We start with an antibody Fv, a heavy and a light variable domain, sitting against an ATP-grasp domain-containing protein from Enterobacteriaceae.

The target: LPGPEFSIDILADKGEILAAVGRRKEGAIQYLVNEGSAWELACDCARVMKADGLVNVQTRNDVNGNPVLLETNMRPSGGVGYTLHSGVNLPGLFAAFKLGLMSEDAVIQSARNTFSPVAVRSITDVIVYPESLSNHLN

The starting design: VH: QVQLVQSGAEVKKPGASVKVSCKASGYTFNSKPINWVRQAPGQGLEWIGWIYPIFNVPKYNEKFKGRVTMTRDTSISTAYMELSRLRSDDTAVYYCATERYSYEYVLYYWGQGTLVTVSS VL: DIQMTQSPSSLSASVGDRVTITCKASQNRRYYFAWFQQKPGKAPKALIYSADTLVSGVPSRFSGSGSGTDFTLTISSLQPEDFATYYCQQDYYNIITFGQGTKLEIK

The two are predicted to dock like this:
Amino acid sequence: LPGPEFSIDILADKGEILAAVGRRKEGAIQYLVNEGSAWELACDCARVMKADGLVNVQTRNDVNGNPVLLETNMRPSGGVGYTLHSGVNLPGLFAAFKLGLMSEDAVIQSARNTFSPVAVRSITDVIVYPESLSNHLN
Amino acid sequence: QVQLVQSGAEVKKPGASVKVSCKASGYTFNSKPINWVRQAPGQGLEWIGWIYPIFNVPKYNEKFKGRVTMTRDTSISTAYMELSRLRSDDTAVYYCATERYSYEYVLYYWGQGTLVTVSS
Amino acid sequence: DIQMTQSPSSLSASVGDRVTITCKASQNRRYYFAWFQQKPGKAPKALIYSADTLVSGVPSRFSGSGSGTDFTLTISSLQPEDFATYYCQQDYYNIITFGQGTKLEIK
């Protein structure tokens, strides 16, 4: 499977897709997507599985450019944090939905209206505390 | 360019079975569910069920569970709906239909329909 | 069970009229709500999805809205080709239900 590989994080309610953000992985750069055949296959997989909550589906393209399912996880990906750069906060929407702070309609509308197709560089984030703040953390 | 082409009209006796086919073309895969919807003469639309061809997973309307079987042959991009133990009130036009994009939740592409007549 | 009440069951109108058709659902699920047009001997044709999003190529005189559990299809200025039967559709956790239909006839 030559790729690229996709990691799609999905917020679902018993198989209904409320929001989904994919990451097309090309080396150190990840392109955020909310469309395309890999994204569609992942959403369809979650729908068939009757997924509930935050789940992750991974795919990889074959020689013909068709996505092939690699893995399904009943948890968000380790890289779900990168999806926040799209403007779609999947963990936040999940919490708001489960706490009754946002209706299904509001979650779907928010995800659709805020998505931005950006690219992010996959690098190690180093949190640097000010010297005065780091002294309080010790 | 997307087309759903169904098999021809059928006449059946009560107690028999019918198998209607739906051949998809104009796209490279069948991951979207193929839905089956019927319409009795002068009546409204009634959803029978769907099958996800790539996953081979069906879902049936409870009204038809036990009498309907949905299958597919991915090598020829064709879905099938078989209805058994036919009754006169199963006389209807049977449509296949499918979605375009996941989050639209609308039957966008429709076949031409297959008339199934059940009479003694 | 999913309940939808489509009204009216039939309607007579003249070319140029403004027409409104309603479906009352048991739940507010606008992103899973669609409208169809069907002419005799033809398959249904999607007009609107997500309650208010117009399918590409459908004339702008068609519009949809949803408020709570009330969903409407409006034709702002009826044309001769609009005389047909209209259906609402709801998808509830992968179970599809259609309204009973509204036959729109020329007066």

Every structure and binding verdict here is predicted, and nothing has been measured. Numbering runs sequentially along each chain, with no antibody scheme. I call binder residues heavy-chain or light-chain, so any other residue is the target's.

The heavy chain lies along the target helix running from Trp39 to Val48. The light chain covers the stretch from Asp13 to Glu16 and a second helix, from Glu104 to Arg112. This is our first working design.

## Round 1

We begin with heavy-chain Phe55Lys + light-chain Tyr31Ile. The phenylalanine rests against Asp44, Cys45 and Val48, and the tyrosine against Asp105, Ile108, Gln109 and Arg112.

With these mutations, predicted affinity falls sharply. No reliable pose emerges. Losing an aromatic ring from each helix is a plausible cause, though we cannot divide the blame.

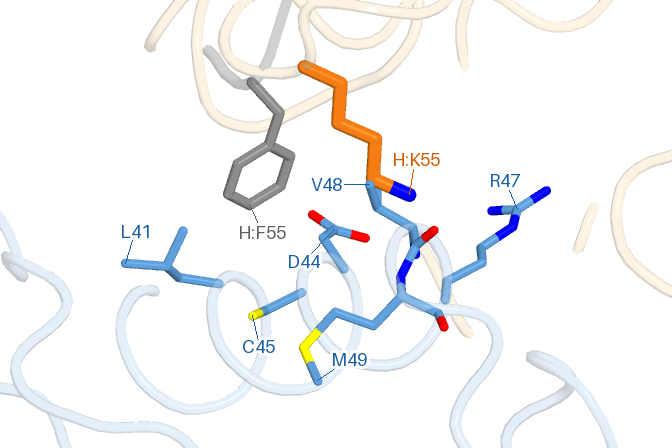
Heavy-chain Phe55Lys overlaid on the earlier pose, with the old side chain gray, the new one orange and target residues, including Asp44, Cys45 and Val48, blue. Only one of the repeated predictions is pictured each time, with dashes for its possible hydrogen bonds; the text counts only contacts that most of the models share.

## Round 2

Next is heavy-chain Tyr52His + light-chain Arg29Tyr. The tyrosine hydrogen-bonds to Asp44 and Arg47, while the arginine forms salt bridges with Glu16 and Glu104.

Against the working design, this variant ranks far lower for predicted binding. The histidine keeps the bond to Asp44 but not to Arg47, and the new tyrosine merely leans on Glu104. The missing polar contacts probably explain the drop.

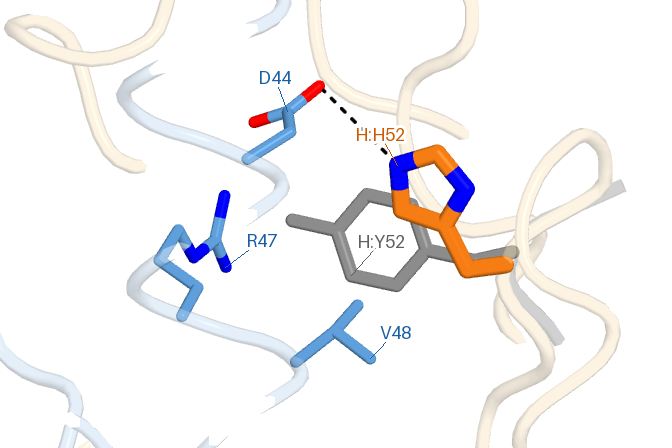
Heavy-chain Tyr52His beside target Asp44, Arg47 and Val48.

## Round 3

Now take heavy-chain Ser31Arg + Tyr52Arg + Tyr103Ser. The serine grazes Asp44, the first tyrosine bonds to Asp44 and Arg47, and the second touches Trp39 and Arg112.

This one is modelled to bind far more loosely, and cannot be placed with confidence. Two long arginines may crowd the helix, but that is a guess.

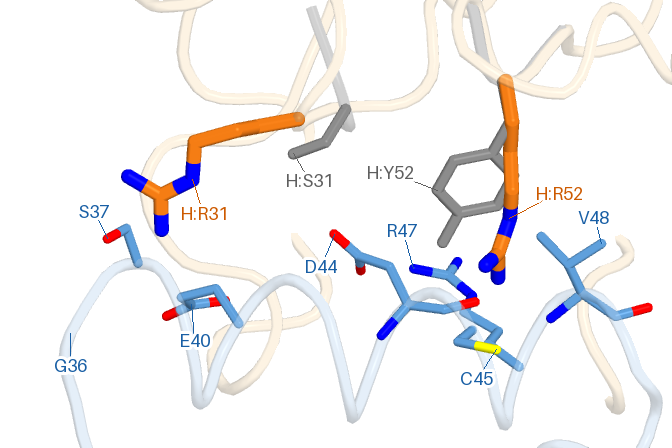
Heavy-chain Ser31Arg + Tyr52Arg overlaid on the earlier pose, near target Glu40, Asp44 and Arg47.

## Round 4

Light-chain Tyr32Phe removes one hydroxyl. The tyrosine hydrogen-bonds to Glu16 and lies against both it and Ile108.

For this variant, binding is predicted to improve, and it becomes the working design. The ring gives up the hydrogen bond but keeps its packing and adds Glu104. Perhaps a plain ring settles better here, with no hydroxyl to strip of water.

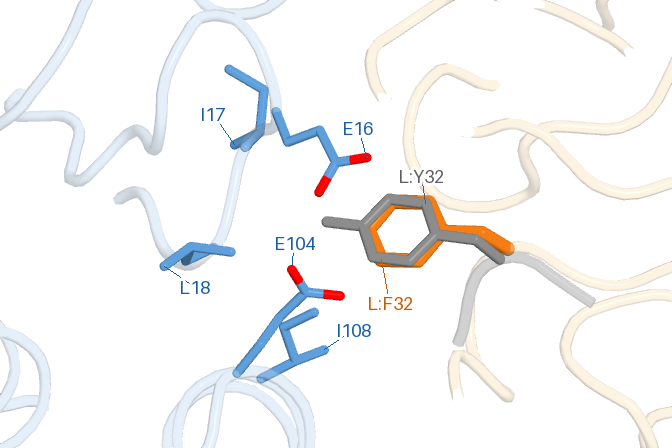
Light-chain Tyr32Phe among target Glu16, Glu104 and Ile108.

## Round 5

Here we have heavy-chain Ile54Arg + light-chain Phe32Tyr + light-chain Asp91Ser. The isoleucine just brushes Leu41, the phenylalanine meets Glu16, Glu104 and Ile108, and the aspartate sits near the like charge of Glu16.

After these mutations, the binder is expected to hold on far more loosely. The arginine lies against Leu41, but the tyrosine touches only Glu16, and heavy-chain Lys32 loses its salt bridge to Asp44. Those losses may outweigh any relief of repulsion.

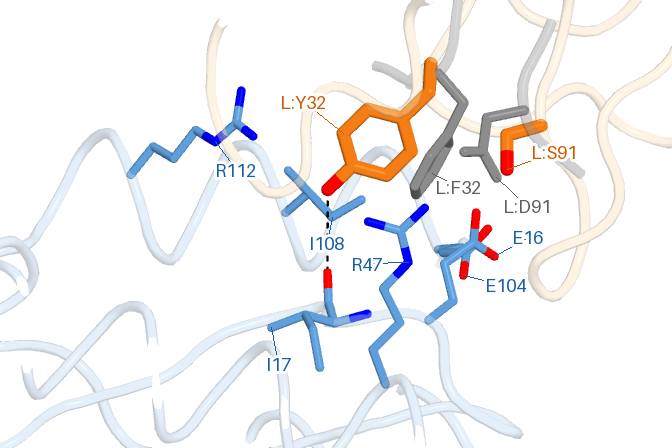
Light-chain Phe32Tyr + Asp91Ser near target Glu16, Arg47 and Ile108.

## Round 6

Now consider light-chain Phe32Tyr + Asp91Ser alone, changing the same two neighbours of Glu16.

The computed verdict is a binder likely looser than the working design. The tyrosine keeps all three packing partners and the serine scarcely reaches Glu16, so removing the charge apparently does not make up for restoring the hydroxyl. The drop is smaller than in round 5, suggesting that heavy-chain Ile54Arg adds harm there.

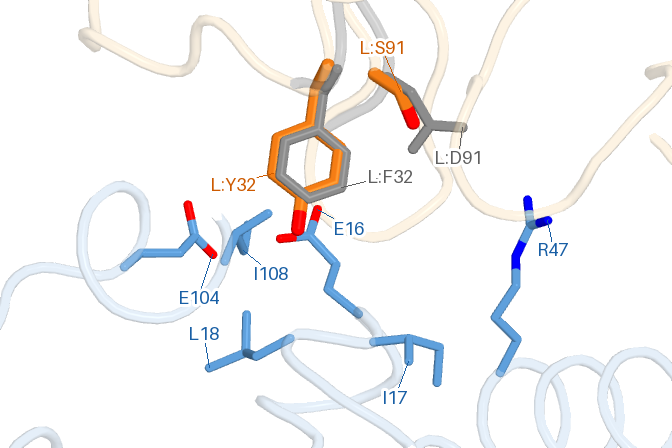
Light-chain Phe32Tyr + Asp91Ser with target Glu16, Glu104 and Ile108.

## Round 7

Light-chain Arg29Tyr comes by itself, replacing the arginine that bridges Glu16 and Glu104.

With this mutation, computed affinity falls steeply, and no trustworthy pose is found. A neutral ring presumably cannot replace a positive charge between two carboxylates.

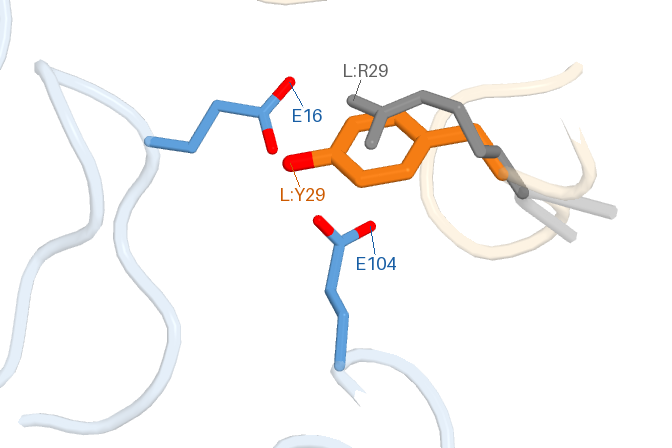
Light-chain Arg29Tyr overlaid on the earlier pose, beside target Glu16 and Glu104.

## Round 8

Heavy-chain Tyr101Val shrinks a side chain that rests on Glu40.

The variant ranks about level for predicted binding, and the working design stays as it is. Valine hardly reaches Glu40, while heavy-chain Ser102 picks up packing there. The ring seems dispensable.

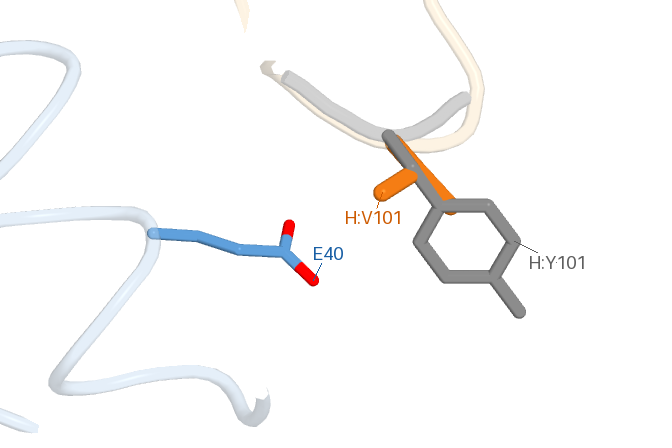
Heavy-chain Tyr101Val next to target Glu40.

## Round 9

We turn to heavy-chain Tyr105Trp + light-chain Tyr31His. The first tyrosine bonds to the Ile17 backbone and touches Arg47. The second lies along the helix from Asp105 to Arg112.

This pair is predicted to bind much more loosely, with no dependable pose to inspect. Tryptophan lacks the bonding hydroxyl and histidine offers less packing surface, so either could be responsible.

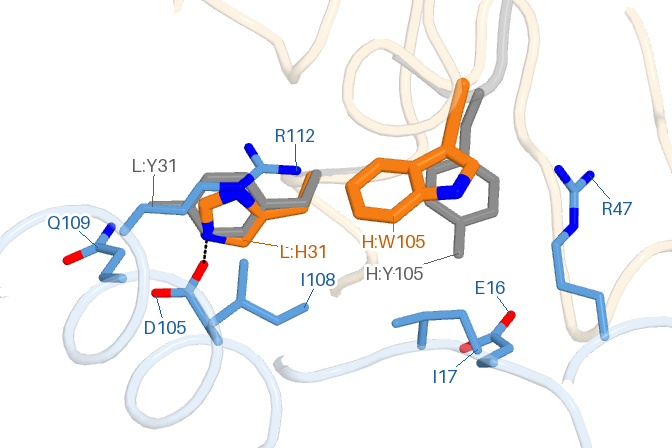
Heavy-chain Tyr105Trp + light-chain Tyr31His with target Ile17, Arg47, Ile108 and Arg112.

## Round 10

Next comes heavy-chain Tyr101Leu + light-chain Asn94Gln. The tyrosine contacts Glu40, and the asparagine bonds to Arg47 and the Gly15 backbone.

For this variant, modelled binding improves, and we carry both mutations forward. Leucine keeps the Glu40 contact, while glutamine lies against Arg47 and bonds to its backbone. That extra reach may help, but neither mutation is tested alone.

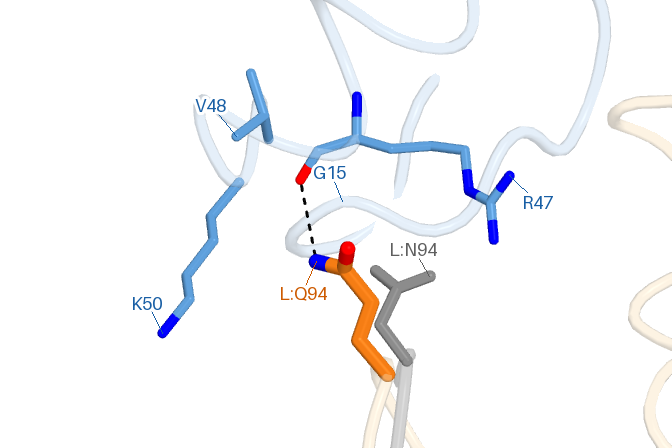
Light-chain Asn94Gln near target Gly15, Arg47 and Val48.

## Round 11

Heavy-chain Tyr103Phe + light-chain Phe32Tyr removes one hydroxyl and adds another. The tyrosine currently bonds to the Ala20 backbone and touches Trp39 and Arg112. The phenylalanine meets Glu16, Glu104 and Ile108.

After this exchange, the predicted hold is far looser. The Ala20 bond goes, light-chain Tyr32 touches only Glu16, and heavy-chain Tyr105 loses its bond to Ile17. This fits a preference for light-chain Phe32, although both mutations may contribute.

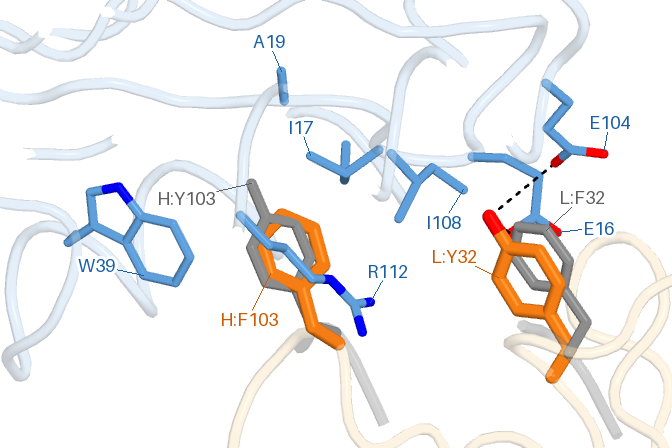
Heavy-chain Tyr103Phe + light-chain Phe32Tyr among target Glu16, Trp39, Ile108 and Arg112.

## Round 12

Consider heavy-chain Ser31His + light-chain Arg29Gly. The serine now hydrogen-bonds to Asp44, and the arginine still pairs with Glu16 and Glu104.

The prediction is a binder far looser than the working design. Histidine only skims the helix, glycine makes no lasting contact, and heavy-chain Lys32 lets go of Asp44. Lost charge pairing is the likely cost.

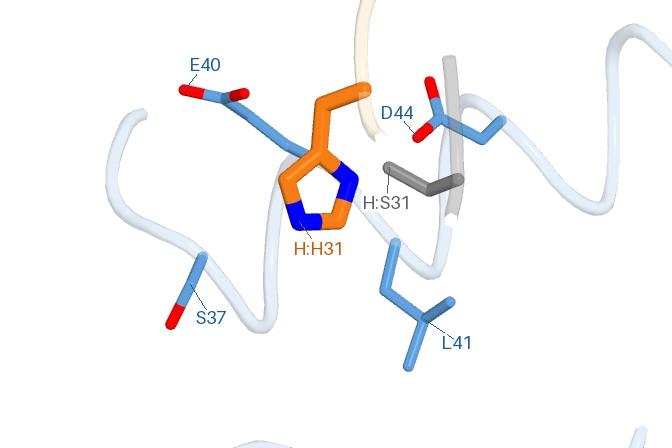
Heavy-chain Ser31His beside target Ser37, Glu40, Leu41 and Asp44.

## Round 13

Heavy-chain Leu101Arg + Tyr103Asp + Glu104Phe all fall in one loop. The leucine touches Glu40, the tyrosine contacts Ala20, Trp39 and Arg112, and the glutamate has no steady partner.

With these mutations, predicted affinity rises, and all three join the working design. The arginine forms a salt bridge with Glu35, bonds to the Asn34 backbone and lies across Trp39 and Glu40. The aspartate still touches Trp39 and bonds through its backbone to Arg112, while the phenylalanine finds no steady partner. Reaching another acidic residue is an attractive explanation, but nothing isolates it.

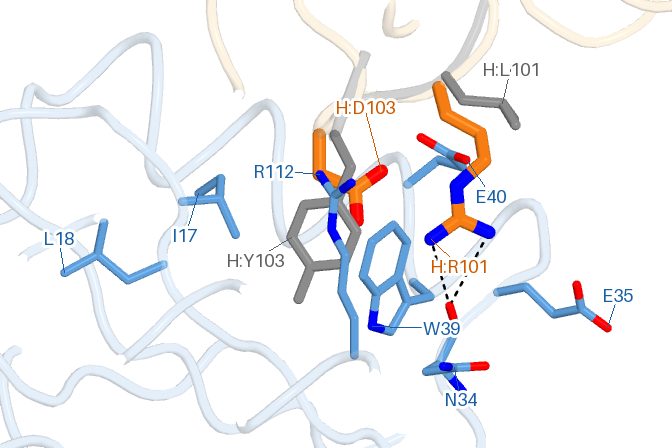
Heavy-chain Leu101Arg + Tyr103Asp with target Asn34, Glu35, Trp39 and Arg112.

## Round 14

Light-chain Arg29Phe puts a nonpolar ring where the arginine meets Glu16 and Glu104.

Against the working design, it ranks far lower for predicted binding. The ring only grazes Glu104, and both salt bridges vanish. As with tyrosine and glycine, the missing charge is the probable reason.

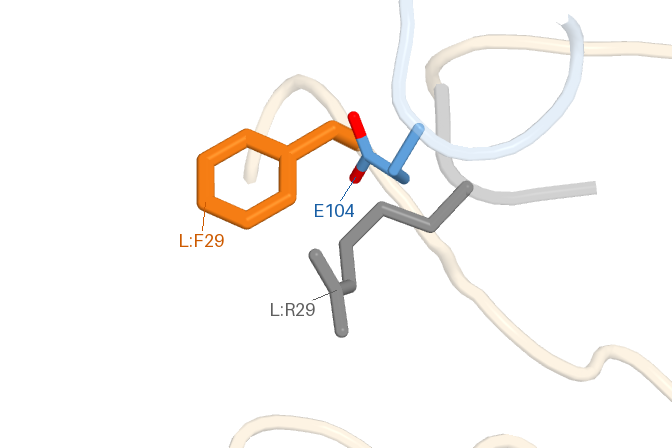
Light-chain Arg29Phe beside target Glu104, with the earlier binder overlaid on the new pose.

## Round 15

Now take heavy-chain Glu99Gln + Ser102Leu. The glutamate forms a salt bridge with Arg47, and the serine hydrogen-bonds to Glu40 and Asp44.

This variant is computed to bind far more loosely. Glutamine keeps only a hydrogen bond to Arg47, leucine trades the serine's bonds for packing against Glu40, Cys43 and Asp44, and heavy-chain Ser31 loses its contacts. Bulk seems a poor substitute for this polar network, though the two effects are not separated.

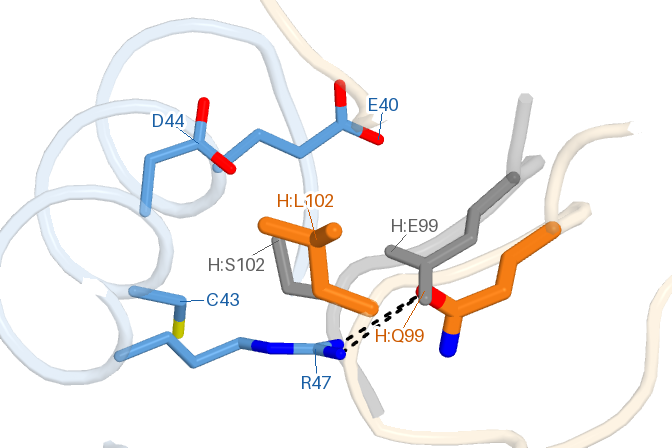
Heavy-chain Glu99Gln + Ser102Leu with target Glu40, Cys43, Asp44 and Arg47.

## What this target wants

The best design comes from round 13, and its predicted binding is far better than at the start. It carries heavy-chain Tyr101Arg + Tyr103Asp + Glu104Phe and light-chain Tyr32Phe + Asn94Gln, and its interface is confidently modelled.

Its sequence: VH: QVQLVQSGAEVKKPGASVKVSCKASGYTFNSKPINWVRQAPGQGLEWIGWIYPIFNVPKYNEKFKGRVTMTRDTSISTAYMELSRLRSDDTAVYYCATERRSDFYVLYYWGQGTLVTVSS VL: DIQMTQSPSSLSASVGDRVTITCKASQNRRYFFAWFQQKPGKAPKALIYSADTLVSGVPSRFSGSGSGTDFTLTISSLQPEDFATYYCQQDYYQIITFGQGTKLEIK

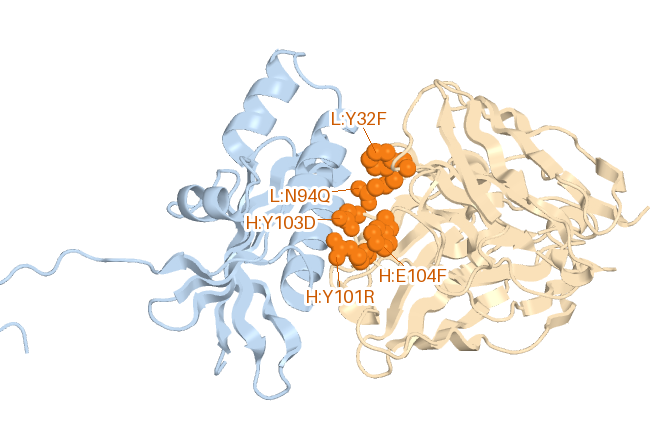
The whole final complex, with the target pale blue, the binder pale orange and side chains that differ from the start as orange spheres.

The predictions favor matching charges on this largely acidic surface. The clearest case is light-chain Arg29 between Glu16 and Glu104. Heavy-chain Lys32 and Arg101 also meet carboxylates, while heavy-chain Glu99 answers Arg47.

They also favor a ring without a hydroxyl at light-chain position 32. On weaker evidence, from combined mutations, they favor aromatics at light-chain Tyr31 and heavy-chain Tyr52, Phe55 and Tyr105, small hydrogen-bonding side chains at heavy-chain Ser31 and Ser102, and glutamine at light-chain position 94. Heavy-chain position 101 accepts the widest range of those tried.

They warn against neutralizing salt bridges, stripping the rings that cover Val48 and Ile108, and putting bulk where a serine bonds to Asp44.